# Side-chain swaps in a minibinder against the ATPase YjeE

The target was the ATPase YjeE from Helicobacter.

Target sequence: MQALLSIVTKENSIEQVIDSILHYQTLGISIFLLSGDIGIGKTFLVSHYAKKIHAKGVSSPSFSFIQEYSIPNQTIHINYDKHIDNIPSIYHYDLYLKDYSLVKYELFESISKQGVHFIEWGNKEIATQIDKLGFSNILIEIKVNNNERIYEFYSFAK

Starting binder sequence: MSPYEKYAEELIEFLMEEYEELRKELRKGNERGNDDAEAALEAFRNAKRELRQMLVEVFRAMNNKSLSDDEKMEKLRAILEKALRFAERFQ

Backbone model:
């Protein structure tokens, strides 16, 4: 995997990360894996993304490892001359405590659906498998250093 | 690993090899940059969509809890026949 971008933010400045995700969506990326320690802010990032694009159905945690949030039929403007046309849904995955061998085909089928996909507890190995199946993706690694969150974006370069 | 799981992995690998061949042809077409290149690009997009659909059929068969092992094998064999017919169109 190849490093694309590193964003250093304070706790309340997630907007730059969201704008970068939206930018990569204009380049055709619809799958984002989130890696980082428990409580690092993976779910927080997804919630803020959903809020920015007015997704509906963002709710309490589910026992299903896949949640779907609907997006109103609209054009989403990003940078004054760029936009994302109608995407129907956010798909939000939680791989925590899952036996990957038991859920991988459900994951693979779900990421083939039209929408934007956020996979919490993804990693480099899963990102590589998804890329090998022809699904372009970005891995976002989230770390904390000295009260700052660091978001590092990686892609499988080819 | 069960026989249908191994079969599915081999079928996925075959489909991904066909996908890589299409990507190589797309790169060659983009270097031309003319109206014939746009028609070739559209044909490439349609072929890519067809390969993606076959790949998704494999995932659905593997994920379908209502299918027996034999039923999964039968579905995987049918998908392979589609993939072989697809590959013949590009020979």
């Amino acid at each position: 995997m190849q490093a694309l971008l590193s964003i250093v933010t304070k706790e309340n400045s997630i907007e730059q990360v969201i704008d970068s995700i939206l930018h990569y969506q204009t380049l055709g990326i619809s799958i984002f894996l989130l890696s980082g320690d428990i409580g690092i802010g993976k779910t927080f990032l997804v919630s803020h993304y959903a809020k920015k694009i007015h997704a509906k159905g963002v709710s309490s945690p589910s026992f299903s490892f896949i949640q779907e949030y609907s997006i109103p039929n609209q054009t989403i403007h990003i940078n004054y001359d760029k936009h994302i046309d109608n995407i129907p849904s956010i798909y939000h995955y939680d791989l925590y405590l899952k036996d990957y061998s038991l859920v991988k085909y459900e994951l693979f089928e779900s990421i083939s659906k039209q929408g934007v996909h956020f996979i919490e507890w993804g990693n480099k190995e899963i990102a590589t498998q998804i890329d090998k199946l022809g699904f372009s993706n970005i891995l976002i690694e989230i770390k904390v250093n000295n009260n700052e969150r660091i978001y590092e974006f990686y892609s499988f370069a080819k | 690993m069960s026989p249908y799981e191994k079969y599915a992995e081999e079928l996925i690998e075959f489909l991904m090899e066909e996908y890589e061949e299409l990507r190589k042809e797309l790169r060659k077409g983009n270097e031309r940059g003319n109206d014939d290149a746009e028609a070739a690009l559209e044909a490439f997009r349609n072929a890519k969509r067809e390969l993606r659909q076959m790949l998704v059929e494999v995932f659905r068969a593997m994920n379908n809890k209502s299918l027996s092992d034999d039923e999964k094998m039968e579905k995987l064999r049918a998908i392979l026949e589609k993939a072989l017919r697809f590959a013949e169109r590009f020979q």

All structures and binding outcomes described here were computed, and none was measured.

## Helix 2 at positions 59, 63 and 52

The first variant swapped binder Phe59 to Tyr. The original ring lay against target Tyr105, Phe108, Glu109 and Leu133. The swap was predicted to destabilize the complex greatly relative to the start. No reliable binding mode emerged, possibly because the added hydroxyl was costly to bury in this largely nonpolar patch.

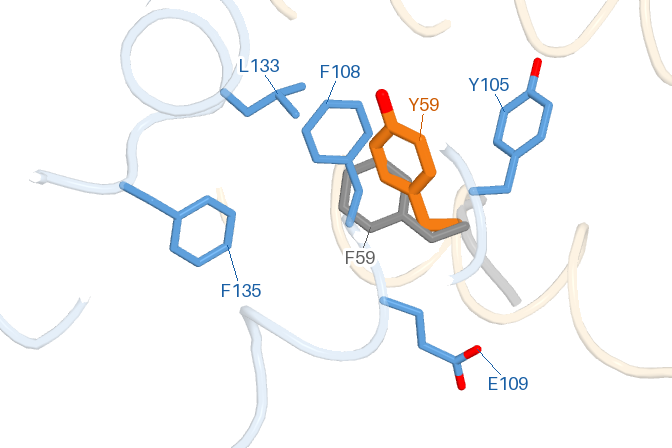
Binder Phe59 to Tyr, with the old side chain in gray, the new one in orange, and target Tyr105, Phe108, Glu109, Leu133 and Phe135 in blue. The close-ups each come from a single predicted structure, whose polar contacts are dashed; the text goes by what most predictions agree on, which may be fewer bonds.

Phe59 to Tyr was next paired with Asn63 to Val. Binder Asn63 had touched target Tyr105 and Glu106 and hydrogen-bonded to Glu109. The pair scored below the starting design. Tyr59 retained the phenylalanine's contacts, while Val63 met target Phe63, Tyr105, Glu106 and Glu109 without the hydrogen bond. Valine may have helped accommodate the tyrosine, since the penalty was smaller than for Tyr59 alone.

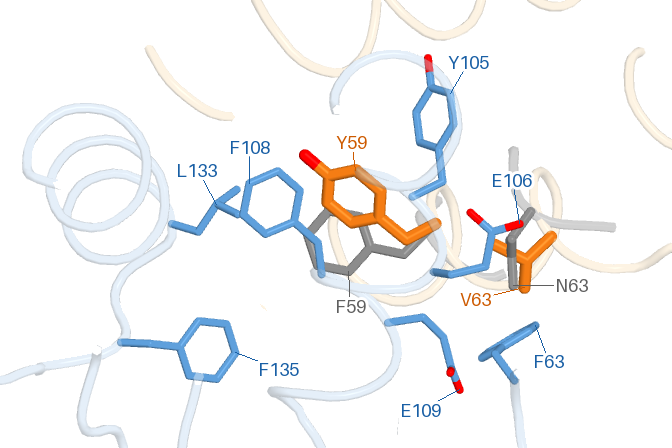
Binder Phe59 to Tyr and Asn63 to Val, near target Phe63, Tyr105, Glu106, Phe108 and Glu109.

Binder Arg52 to Tyr replaced a residue that hydrogen-bonded to the backbone of target Gly134 and rested on Phe135. The calculation strongly disfavored it. The binder could not be placed with confidence, suggesting that a rigid ring substituted poorly for a flexible, positive side chain.

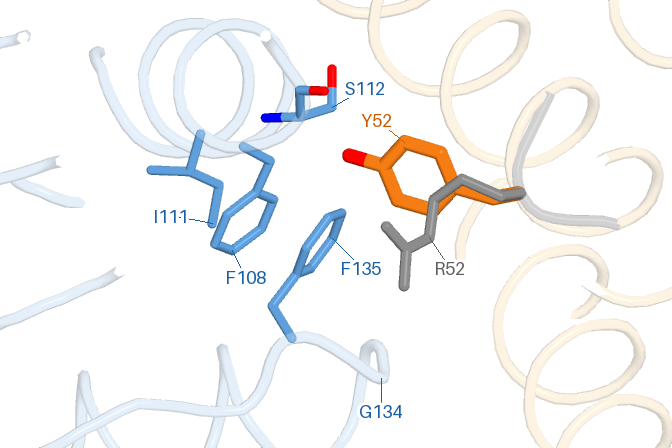
Binder Arg52 to Tyr, overlaid on the earlier pose, with target Phe108, Ile111, Ser112, Gly134 and Phe135.

Arg52 to Ile altered the same contact with the target's Gly134–Phe135 loop. This variant scored far below the start, and its placement was also uncertain. Short, branched isoleucine probably lacked the reach and polar tip suited to an exposed backbone.

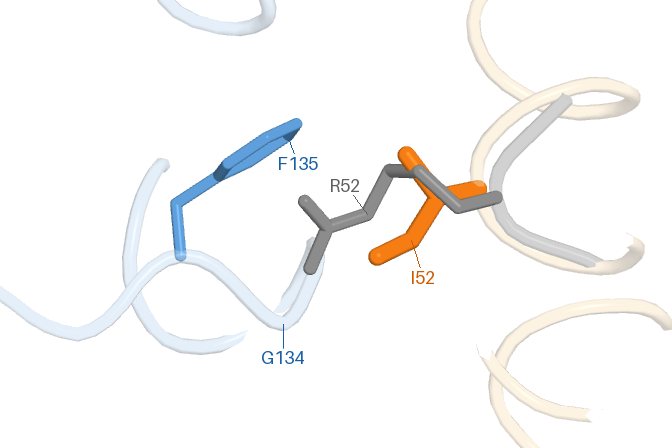
Binder Arg52 to Ile, overlaid on the earlier pose, with target Gly134 and Phe135.

## Around target Lys104 and Glu109

On binder helix 1, Glu9 to Lys reversed a charge that only grazed target Lys104 and Tyr105. The modelled interaction got weaker. Lys9 found no stable partner, and the binder shifted, gaining contacts through Tyr19, Arg23 and Leu55 but losing the salt bridge from its Arg60 to target Glu109. Repulsion from target Lys104 may have contributed.

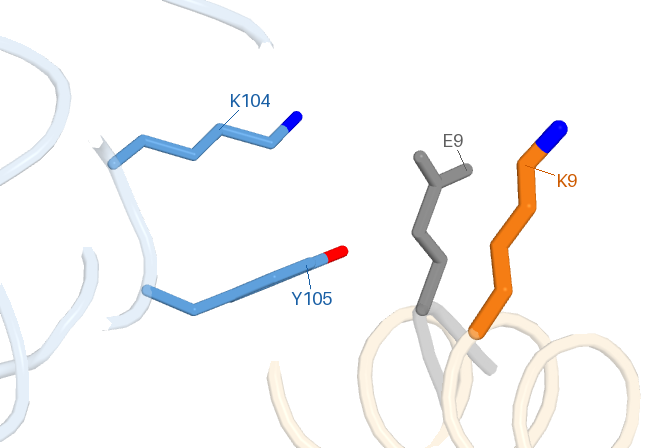
Binder Glu9 to Lys, beside target Lys104 and Tyr105.

Binder Phe59 to Met and Arg60 to Leu changed both the ring against target Tyr105 and Phe108 and the salt bridge to Glu109. The variant underperformed badly in silico and yielded no dependable pose. Loss of aromatic packing, charge pairing or both could have been responsible.

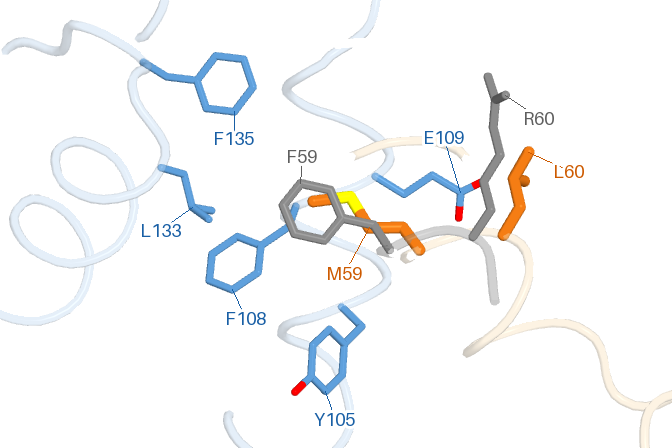
Binder Phe59 to Met and Arg60 to Leu, with target Tyr105, Phe108, Glu109, Leu133 and Phe135.

## Target Leu133 and the adjoining loop

Binder Met16 to Ala was combined with Arg52 to Lys. Met16 had leaned on target Leu133, and Arg52 had engaged Gly134 and Phe135. The combination was predicted to stabilize the complex greatly, and both swaps were carried forward in the best design so far.

Lys52 kept the backbone hydrogen bond and lay against both loop residues, whereas Ala16 only brushed target Lys132 and Leu133. Binder Ile12 and Leu55 now reached Leu133, Phe59 lost touch with it, and Tyr19 met target Gly134. Removing methionine's bulk may have let its neighbors settle closer, although neither swap was tested alone.

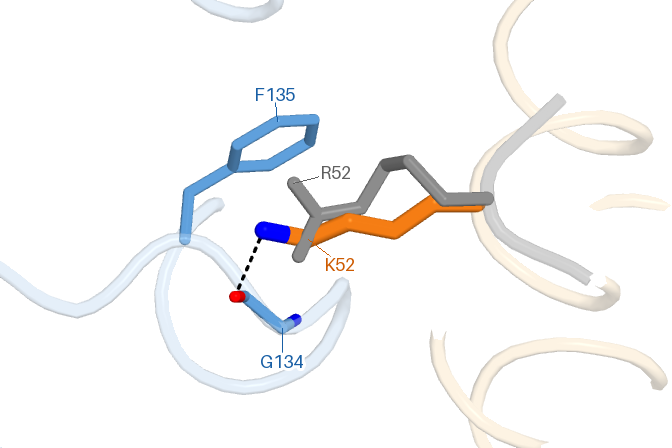
Binder Arg52 to Lys, with target Gly134 and Phe135.

The next variant carried binder Lys52 to His, at that loop contact, and Leu55 to Lys, where leucine had covered target Leu133. It scored far below the best design so far. His52 touched target Ser112 and Phe135 but lost the bond to Gly134, and Lys55 exchanged nonpolar packing for a hydrogen bond to the Leu133 backbone. Histidine's shorter reach or a charge beside the target leucine may have outweighed that new bond.

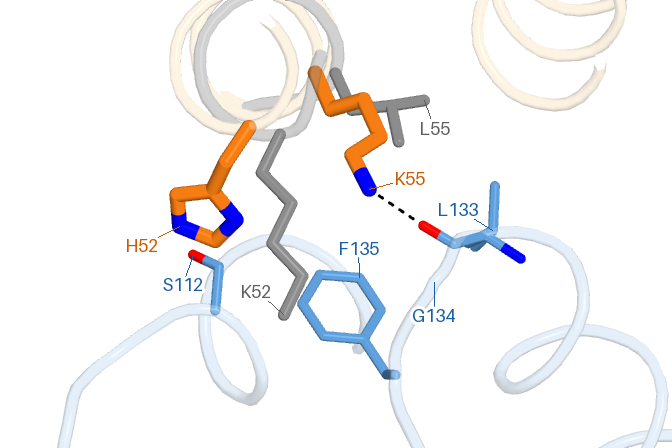
Binder Lys52 to His and Leu55 to Lys, near target Ser112, Leu133, Gly134 and Phe135.

## Around target Tyr105

Binder Ala8 to Arg and Met62 to Val both involved target Tyr105, which Ala8 scarcely reached and Met62 packed against. The modelled interaction was essentially unchanged, and the swaps were not kept. Both new residues touched Tyr105, with Arg8 adding a hydrogen bond. Gains at binder Val56 and Phe59 came with losses of the Glu9 and Arg60 salt bridges and an Ile12 contact, so the effects may have cancelled.

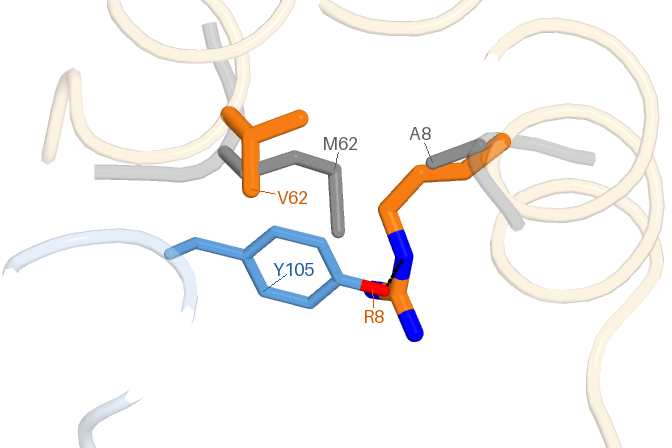
Binder Ala8 to Arg and Met62 to Val, around target Tyr105.

Binder Ile12 to Val trimmed a side chain spanning target Tyr105 and Leu133. It outperformed the best design so far in silico and took its place. Val12 retained only the Leu133 contact. The smaller residue might have eased crowding, but the contacts alone did not explain the gain.

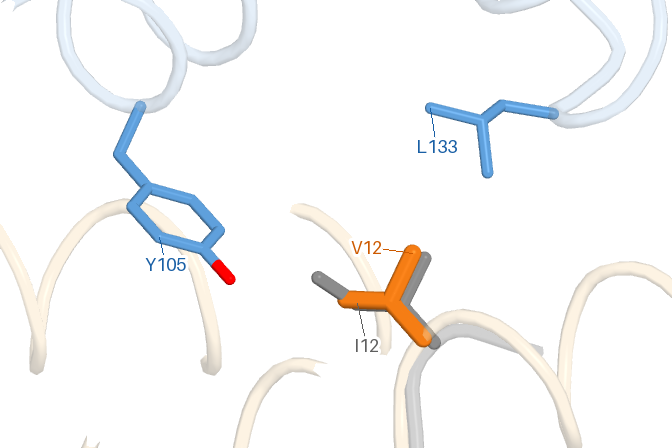
Binder Ile12 to Val, with target Tyr105 and Leu133.

Binder Tyr19 to Asn was tested with Asn63 to Phe. Tyr19 had rested on target Gly134, while Asn63 by now hydrogen-bonded to target Glu109 and the backbones of Tyr105 and Glu106. The modelled interaction became much weaker. Asn19 bonded to the backbone of target Lys132, and the binder's new Phe63 touched target Phe63, Tyr105, Glu106 and Glu109 without hydrogen bonds. Losing either that polar network or the tyrosine's packing could account for the decline.

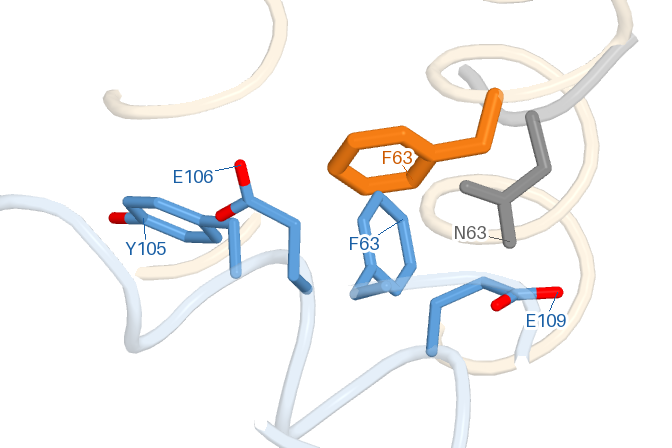
Binder Asn63 to Phe, with the old binder overlaid on the new pose, near target Phe63, Tyr105, Glu106 and Glu109.

Binder Glu5 to Arg and Met62 to Gln changed, respectively, a marginal and a packed contact with target Tyr105. The pair was heavily disfavored by the calculation. Arg5 made no lasting contact, while Gln62 stayed on Tyr105. Binder Val12 lost target Leu133, and binder Asn63 lost its bond to the Glu106 backbone. A polar amide may have suited the ring poorly, but the charge reversal could also have mattered.

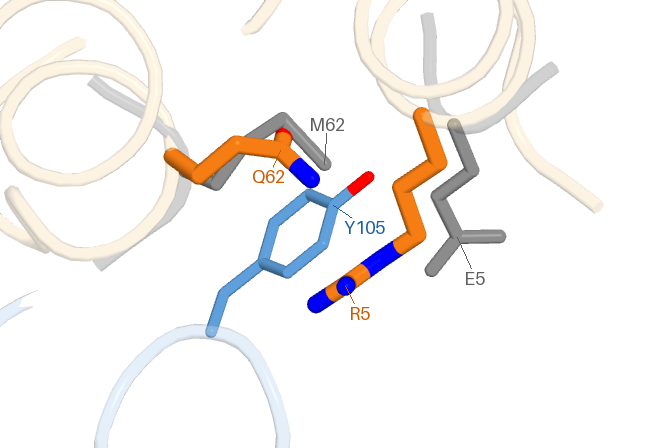
Binder Met62 to Gln and Glu5 to Arg, with target Tyr105.

## The aromatic patch and its rim

Binder Arg23 to His accompanied Phe59 to Tyr. Arg23 had formed a salt bridge with target Asp131, and Phe59 had sat among target Tyr105, Phe108, Glu109 and Phe135. A large destabilization was predicted, with no trustworthy pose. This echoed the earlier Tyr59 variants, although removing the arginine may have added to the cost.

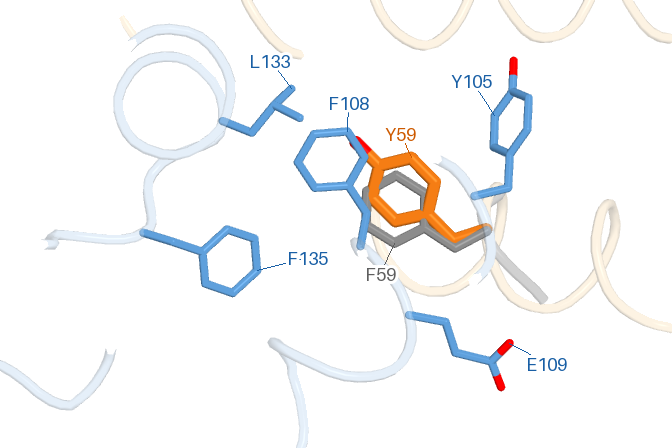
Binder Phe59 to Tyr, among target Tyr105, Phe108, Glu109, Leu133 and Phe135.

Binder Met62 to Tyr put a ring where methionine had met target Tyr105. It scored about level with the best design so far and was not adopted. Tyr62 preserved that packing, suggesting tolerance for different shapes. The same Val12 and Asn63 contacts vanished as in the Gln62 variant, so those losses alone were unlikely to explain that earlier drop.

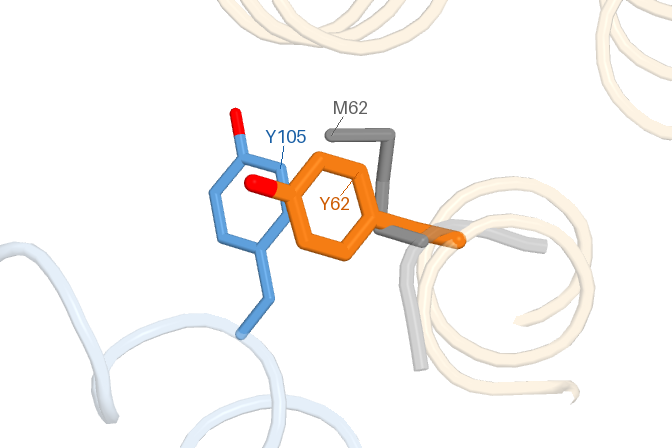
Binder Met62 to Tyr, beside target Tyr105.

Binder Tyr19 to Pro replaced the ring lying on target Gly134. The calculation disfavored it by a wide margin and gave no convincing arrangement. Proline lacks a backbone amide hydrogen and may have distorted helix 1, besides removing the ring's packing surface.

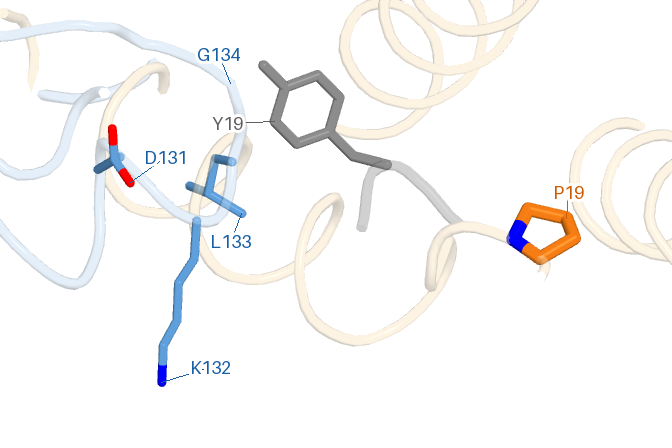
Binder Tyr19 to Pro, overlaid on the earlier pose, with target Asp131, Lys132, Leu133 and Gly134.

Binder Arg60 to Lys changed the residue that packed and paired with target Glu109. Predicted stability hardly moved, and Arg60 was retained. Lys60 still touched Glu109 without a salt bridge, suggesting that packing and a nearby positive charge sufficed.

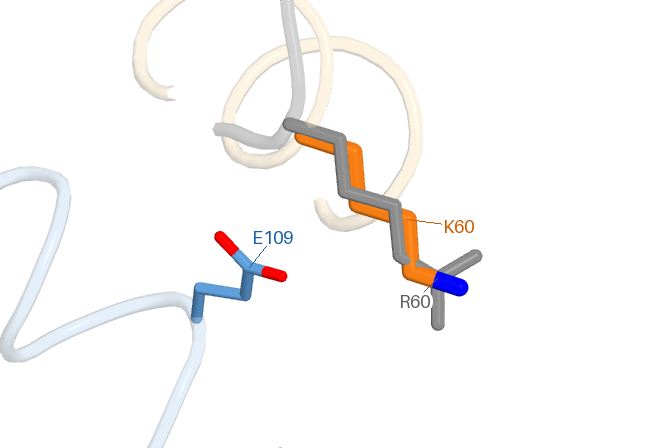
Binder Arg60 to Lys, beside target Glu109.

## The whole interface

The best design overall carried Ile12 to Val, Met16 to Ala and Arg52 to Lys. It scored far above the start, with a confidently predicted interface.

Final binder sequence: MSPYEKYAEELVEFLAEEYEELRKELRKGNERGNDDAEAALEAFRNAKRELKQMLVEVFRAMNNKSLSDDEKMEKLRAILEKALRFAERFQ

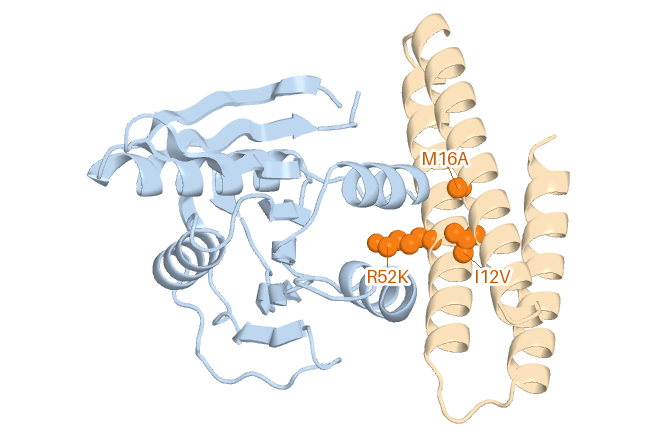
The final complex, with the target in pale blue, the binder in pale orange and side chains that differ from the start as orange spheres.

The predictions favored a binder with Phe59 against the target's aromatic patch and Asn63 hydrogen-bonded to the helix bearing Tyr105. At binder position 52 they favored a long, flexible, positive side chain, although the final Lys52 packed on target Ser112 and Phe135 without its earlier backbone bond. Around target Leu133 and Gly134, the preferred binder combined small nonpolar residues at 12 and 16 with Leu55 and Tyr19. Binder Glu9, Arg23 and Arg60 complemented target Lys104, Asp131 and Glu109, respectively, while lysine at 60 and tyrosine at 62 were tolerated.

The calculations argued against tyrosine at binder position 59, tyrosine or isoleucine at 52, lysine at 9 and proline at 19. Lysine at 55, glutamine at 62 and nonpolar residues at 63 also appeared in disfavored variants, but only alongside other swaps, so their individual costs remained uncertain.